# Side-chain changes in a minibinder against a Bacillaceae HMA2 domain-containing protein

Target sequence: MLGKITEMIFVKNIEKKLKKYDIKMVHFVPGRIRLQSSRWIKNGDLIERIIDELNTQPFVFSVNFTEITGSVVITYDANHVTENHELESWFQILEQVYTTEFLQ

Starting binder, 74 residues: SEEELREAAERQAEVIKGLIARLEAMYEEQGNEEGLQLVAPIREALQVIQANPNPEEVKEDLDALEAYIRRLLQ

Co-folded model of the target and the binder:
């Protein structure tokens, strides 16, 4: 399920979308994602909201932020995240927060 | 030390490169074309991890990648 060619194409599309928000996908394996942005360093209000929203998502085990590197690690139940829907939903949360915070 | 972490990460990356080669050989023997299409992305993932200047984050991410590849080899 995870690791299919369609997932690889989807992940590459997500990386492209994240790039315009200065977010890099530093690491991805089924069950664990590391995202990093220099904008998250010293921007606790923005990243705090993202962390709170992601922690409410189904099948997310934890969301850990490292302030000095500006990186967030998301761990999740890879056995239940078998389609691109959940991953896309999480990245839409990122987009919504950025759109809201940037416009304000 | 930070230098020790970097040297250990380089050694672990070489281990992971060997595991990726084993995975590729396994998929080739099986005729698993879908699996073979994962090999290049996995190699790229290793390179991206190694580009992270923080050695503690590199260690964490290498451990996760190694565990994932070893699971695929089972």
């Amino acid at each position: 399920m995870l690791g299919k060619i369609t997932e690889m194409i989807f992940v590459k599309n997500i990386e492209k979308k994240l790039k315009k928000y200065d977010i890099k996908m530093v690491h991805f394996v089924p069950g664990r994602i590391r995202l990093q942005s220099s904008r998250w360093i010293k921007n606790g209000d923005l990243i705090e909201r993202i962390i709170d929203e992601l922690n409410t998502q189904p099948f997310v085990f934890s969301v850990n932020f490292t302030e000095i590197t500006g990186s967030v690690v998301i761990t999740y139940d890879a056995n239940h995240v078998t389609e691109n829907h959940e991953l896309e939903s999480w990245f839409q949360i990122l987009e919504q927060v950025y759109t809201t915070e940037f416009l304000q | 030390s930070e230098e020790e972490l970097r040297e250990a990460a380089e050694r672990q990356a070489e281990v992971i490169k060997g595991l990726i080669a084993r995975l590729e050989a396994m998929y080739e023997e099986q005729g698993n074309e879908e699996g073979l299409q994962l090999v290049a992305p996995i190699r790229e993932a290793l390179q991206v991890i190694q580009a992270n200047p923080n050695p503690e984050e590199v260690k964490e991410d290498l451990d996760a990648l190694e565990a994932y590849i070893r699971r695929l080899l089972q």

The site spanned a helical patch of the target, including Ile5, Met8 and Lys12, and a strand-and-loop region bearing Val26, His27, Arg32, Arg34 and Thr69. The binder faced it with helices 2 and 3. All structures and all effects on binding were predictions, not measurements.

## Round 1: E60M

Binder Glu60, on helix 3, formed salt bridges with target Arg32 and Arg34. Methionine there was predicted to be very harmful. No reliable pose emerged, probably because a neutral side chain could not balance the two positive charges. The starting design remained the running best.

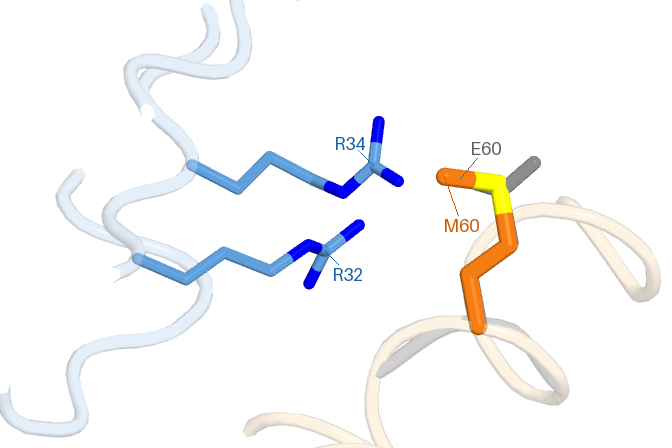
E60M overlaid on the earlier pose near target Arg32 and Arg34, with the old side chain gray, the new one orange and target residues blue. Here and below, any dashes link polar atoms that lie close in one sampled model; a bond that most other predictions lack is treated as absent in the text.

## Round 2: D61S

Binder Asp61 paired with the same arginines and lay against target His27. The serine variant scored far below the running best and was discarded. Its placement was uncertain, suggesting that a short, uncharged hydroxyl could not replace the carboxylate.

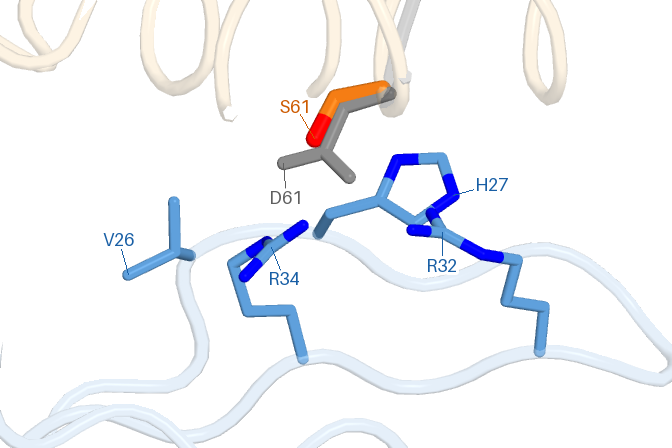
D61S overlaid on the earlier pose near target His27, Arg32 and Arg34.

## Round 3: P41F

Binder Pro41, in helix 2, only grazed target Met8. Phenylalanine outperformed it in silico and was kept. The ring rested against target Ile5, Met8, Ile9 and Lys12, while binder Glu34 gained a hydrogen bond to the Ile5 backbone. Covering this largely nonpolar patch probably helped, and removing a proline may also have steadied the helix.

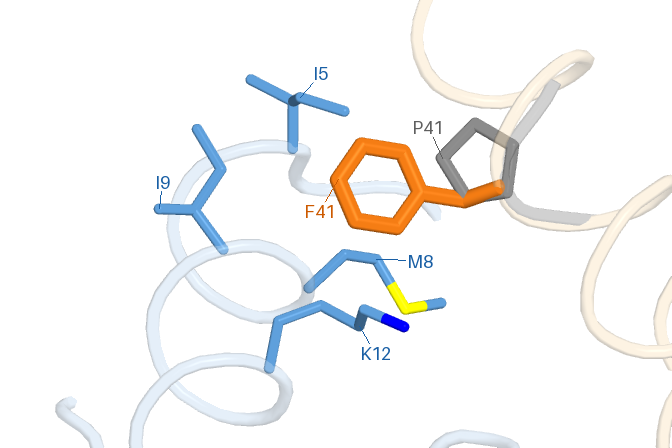
P41F beside target Ile5, Met8, Ile9 and Lys12.

## Round 4: I49T and L65T

Binder Ile49 (helix 2) packed against target His27, and Leu65 (helix 3) brushed His27 and Val29. Together the changes were predicted to be helpful, and both were carried forward.

Thr49 made only light contact, but Thr65 and the binder's Asp61 backbone each hydrogen-bonded to His27. The bond from binder Glu34 was lost, as was contact between binder Leu38 and target Gly3. Polar partners may have suited the histidine, although neither change could be credited alone.

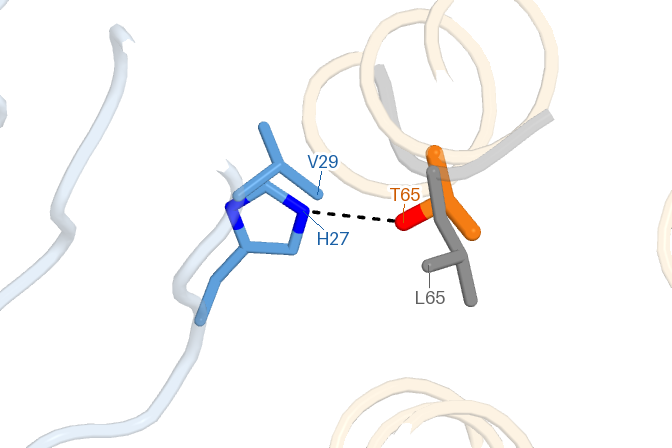
L65T beside target His27 and Val29.

## Round 5: E57R and E60T

Binder Glu57, on helix 3, formed a salt bridge with target Arg34 and hydrogen bonds with Thr69 and Ser71; Glu60 bridged both arginines. This variant underperformed badly in silico and was dropped. No dependable pose was found, plausibly because two acids were removed and a positive charge added beside a positive patch.

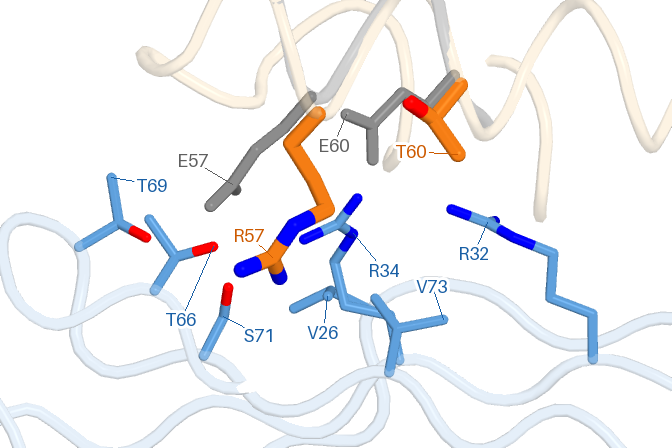
E57R and E60T overlaid on the earlier pose near target Arg32, Arg34, Thr69 and Ser71.

## Round 6: F41D and E60V

Binder Phe41 now lay against target Met8 and Lys12, while Glu60 held its salt bridges. The pair was expected to hurt binding severely and was rejected. The complex could not be modelled with confidence. Losing the Glu60 charge might have sufficed, and aspartate probably suited the Met8 surface poorly.

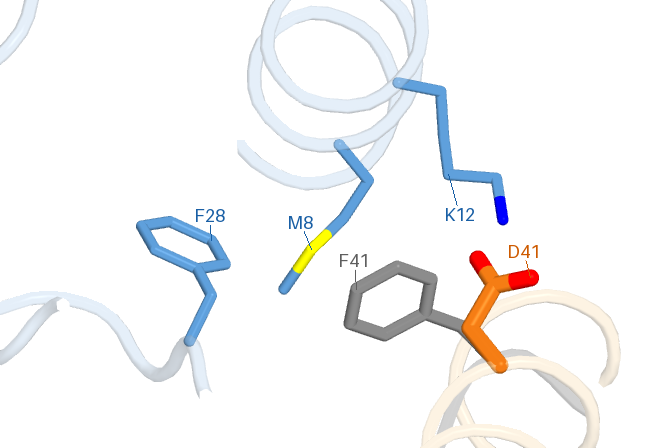
F41D overlaid on the earlier pose near target Met8, Lys12 and Phe28.

## Round 7: Q47G

Binder Gln47, on helix 2, had no consistent contact with the target. Glycine was predicted to be harmless but offered no gain, so it was not kept. It made no lasting contact either, suggesting that the position lay outside the interface.

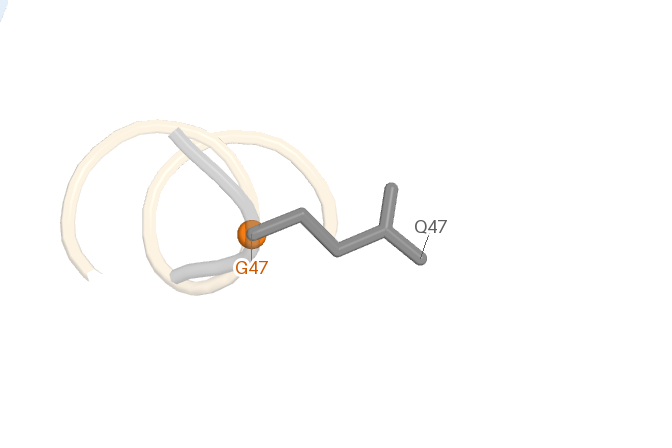
Q47G, with no target residue near enough to draw.

## Round 8: F41M, E57Q and E60Q

Binder Phe41 covered target Met8 and Lys12, while Glu57 and Glu60 engaged the arginine patch. The variant scored far below the running best, which stood. It had no trustworthy pose. Glutamine preserves glutamate's size but not its charge, hinting that charge mattered, though the lost ring confounded that reading.

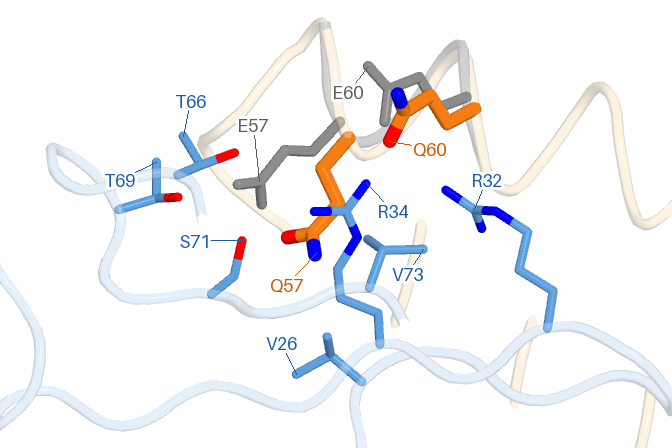
E57Q and E60Q overlaid on the earlier pose near target Arg32, Arg34, Thr69 and Ser71.

## Round 9: E34K, L38M and D61T

On binder helix 2, Glu34 touched target Ile5 and Leu38 touched Met8; Asp61 engaged His27 and both arginines. The combination was predicted to be highly harmful and was discarded. Docking became uncertain. Given round 2, losing Asp61 was a plausible cause, leaving the other changes unresolved.

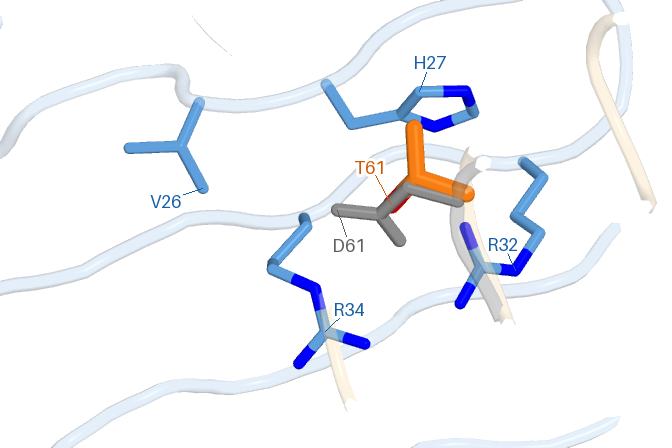
D61T overlaid on the earlier pose near target His27, Arg32 and Arg34.

## Round 10: Q37N and E57K

Binder Gln37, on helix 2, rested on target Ile5, and Glu57 linked Arg34, Thr69 and Ser71. In silico, the variant underperformed by a wide margin and was set aside. No convincing pose remained. Repulsion between the new lysine and target Arg34 seemed likely, although shortening Gln37 may have contributed.

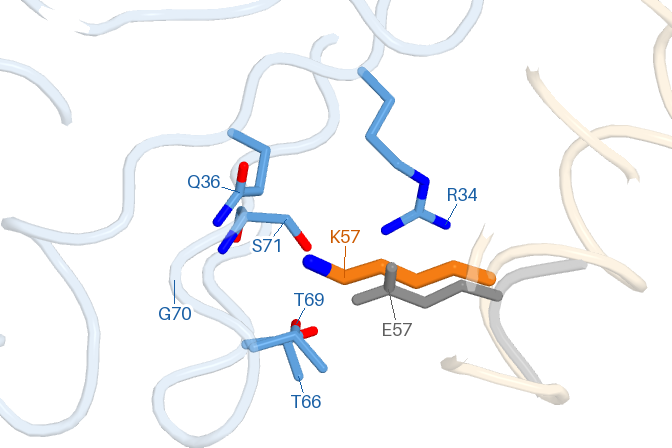
E57K overlaid on the earlier pose near target Arg34, Thr69 and Ser71.

## Round 11: A45R, L46V and V48A

On binder helix 2, Ala45 and Leu46 made no persistent target contact, while Val48 packed against target Val26. The triple variant scored above the running best and replaced it.

Arg45 formed a salt bridge with target Glu15, hydrogen-bonded to the Met25 backbone and lay against Phe28. Val46 stayed clear of the target, and Ala48 skimmed Met25 and Val26. Binder Phe41 now reached target Val11, and Thr49 hydrogen-bonded to the Val26 backbone. The binder's hydrogen bonds to His27 disappeared, as did contact between its Ala64 and target Arg32. Arginine's reach and charge offered the likeliest explanation, but it was not tested alone.

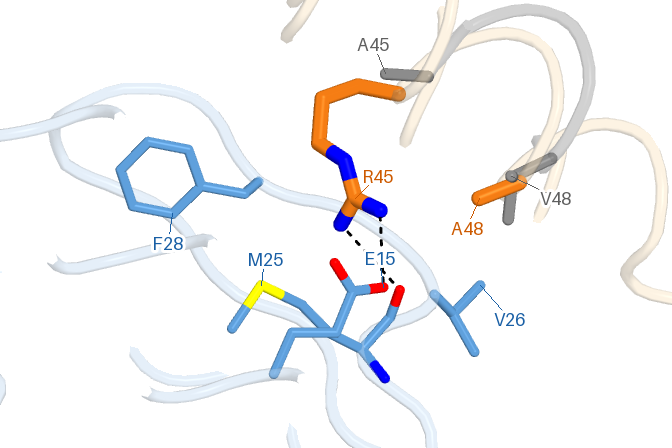
A45R and V48A beside target Glu15, Met25, Val26 and Phe28.

## Round 12: F41L and D61N

Binder Phe41 touched target Met8, Val11, Lys12 and Phe28, and Asp61 held both arginines. These changes were expected to hurt substantially and were not adopted.

Leu41 reached only Met8 and Lys12, and Asn61 made hydrogen bonds to the arginines in place of salt bridges. Hydrogen bonds to target His27 returned, but binder Arg45 left Phe28 and Thr49 lost its bonds to Val26. Reduced nonpolar coverage, the missing charge or both could have been responsible.

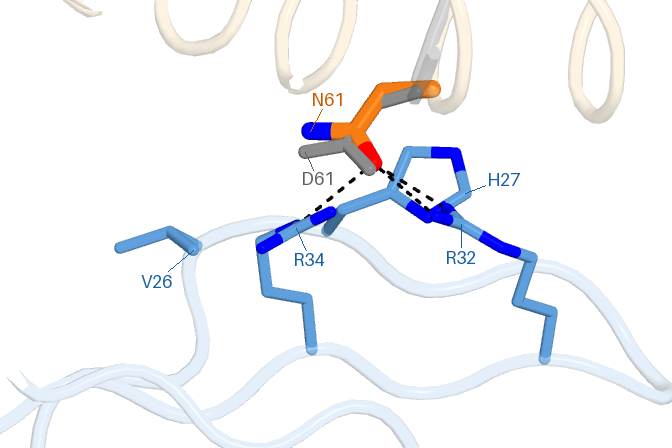
D61N beside target His27, Arg32 and Arg34.

## Round 13: E34R, D61H and Y68S

Binder Glu34 touched target Ile5, Asp61 paired with the arginines, and Tyr68, on helix 3, covered Val29 and Pro30. The variant fell far below the running best in silico and was rejected. Its pose was unresolved. Removing Asp61 again offered an explanation, possibly compounded by losing the tyrosine ring.

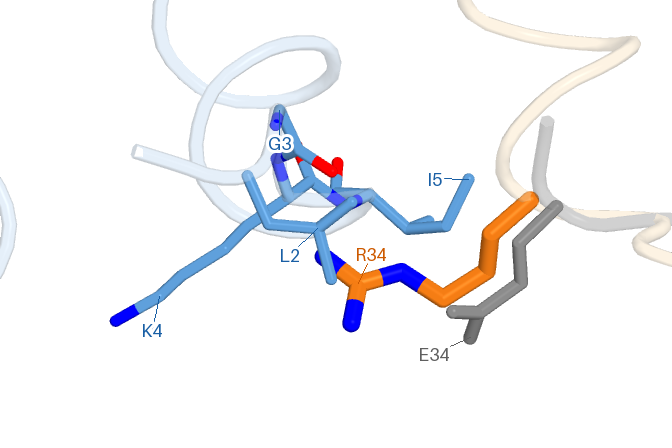
E34R overlaid on the earlier pose near target Leu2, Gly3, Lys4 and Ile5.

## Round 14: N54H

Binder Asn54, in the loop before helix 3, leaned on target Thr69. Histidine scored about level with it and was not retained. The same contact persisted, suggesting that either polar side chain could serve.

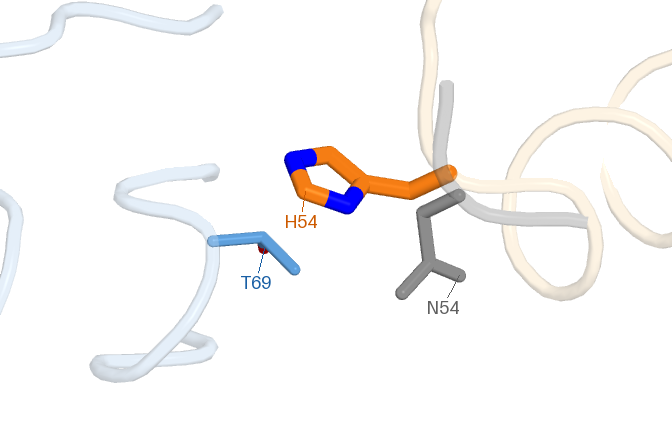
N54H beside target Thr69.

## Round 15: T49I

Binder Thr49 hydrogen-bonded to the target Val26 backbone. Restoring isoleucine was predicted to be neutral, so threonine stayed. Ile49 kept the bond between backbones and packed against His27, while binder Tyr68 gained a hydrogen bond to the target Leu2 backbone. These contacts may have offset the lost hydroxyl.

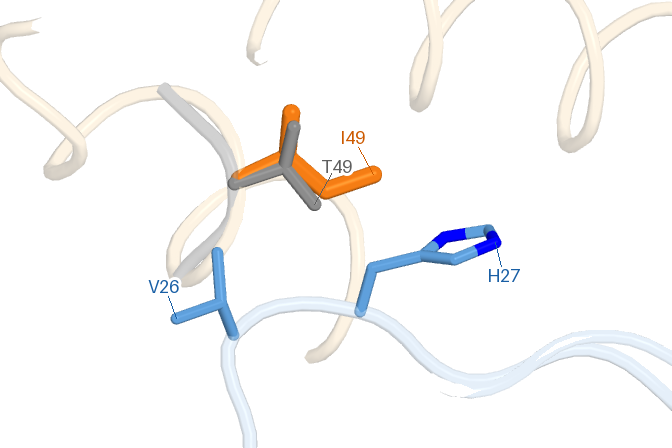
T49I beside target Val26 and His27.

## Round 16: Q37M and A48I

Binder Gln37 contacted target Ile5, and Ala48 lightly touched Met25 and Val26. The pair was expected neither to help nor to hurt, and the running best was unchanged.

Met37 still met Ile5, and Ile48 packed against Val26. Binder Glu34 reached target Met1, Arg45 traded packing on Phe28 for Met25, and Thr49 lost its main-chain bond to Val26. Gains and losses apparently cancelled.

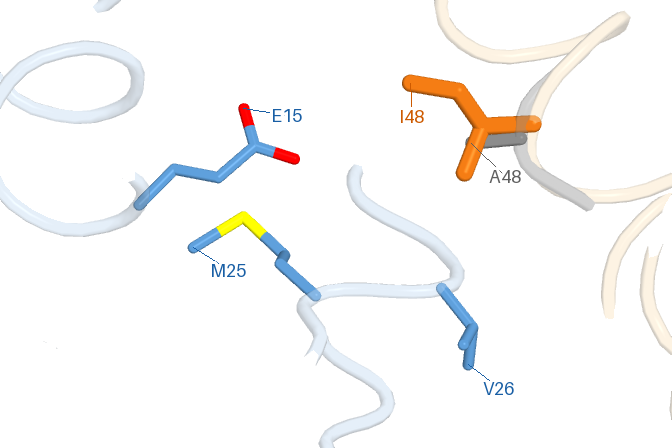
A48I beside target Glu15, Met25 and Val26.

## Round 17: F41Y, D61S and L72F

Binder Phe41 covered the patch around target Met8, Asp61 bridged the arginines, and Leu72, on helix 3, grazed Met1. A large penalty was predicted, and the variant was dropped. It could not be placed reliably. D61S had done the same alone, so little could be inferred about the aromatic changes.

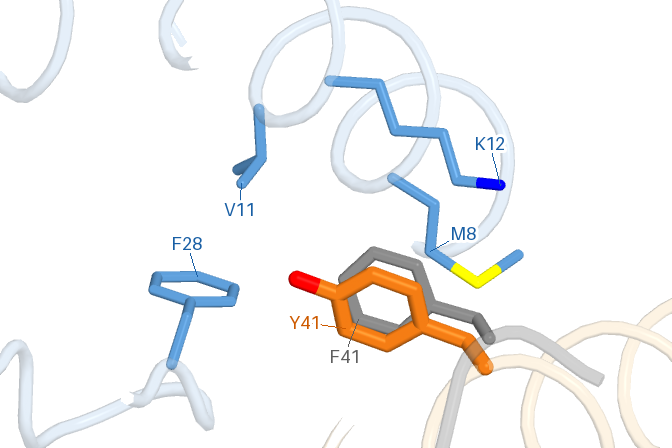
F41Y overlaid on the earlier pose near target Met8, Val11, Lys12 and Phe28.

## Final design and target preferences

The best design came from round 11 and carried P41F, A45R, L46V, V48A, I49T and L65T. It far outperformed the start in silico, with a confidently predicted interface.

Final sequence: SEEELREAAERQAEVIKGLIARLEAMYEEQGNEEGLQLVAFIRERVQATQANPNPEEVKEDLDATEAYIRRLLQ

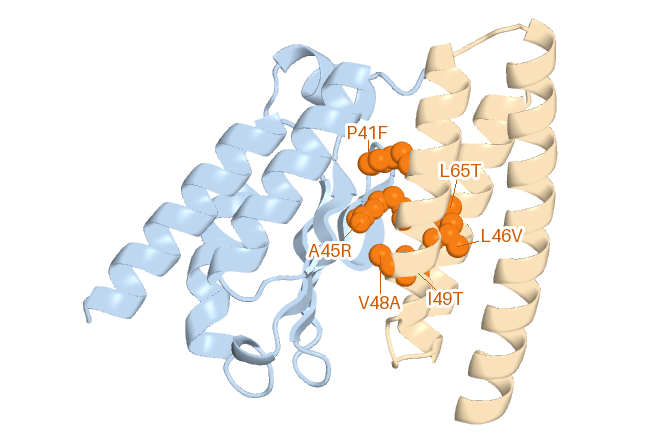
The final complex, with the target pale blue, the binder pale orange and side chains differing from the start as orange spheres.

The predictions favored acids at binder positions 57, 60 and 61, facing target Arg32 and Arg34. Every variant that neutralized or reversed one scored far lower, although only Glu60 and Asp61 were changed alone.

On binder helix 2, they favored a large nonpolar ring at position 41, over target Met8, Val11, Lys12 and Phe28. The best-scoring combination also placed a long, basic side chain at 45, reaching target Glu15. Binder Glu44 paired with target Lys12 and Tyr68 covered Val29 and Pro30, but neither was tested in isolation.

Binder positions 47, 49 and 54 tolerated the alternatives tried, as did 37 and 48 when changed together to methionine and isoleucine. Above all, the predictions argued against uncharged or positive replacements for the acids facing the target's arginine pair.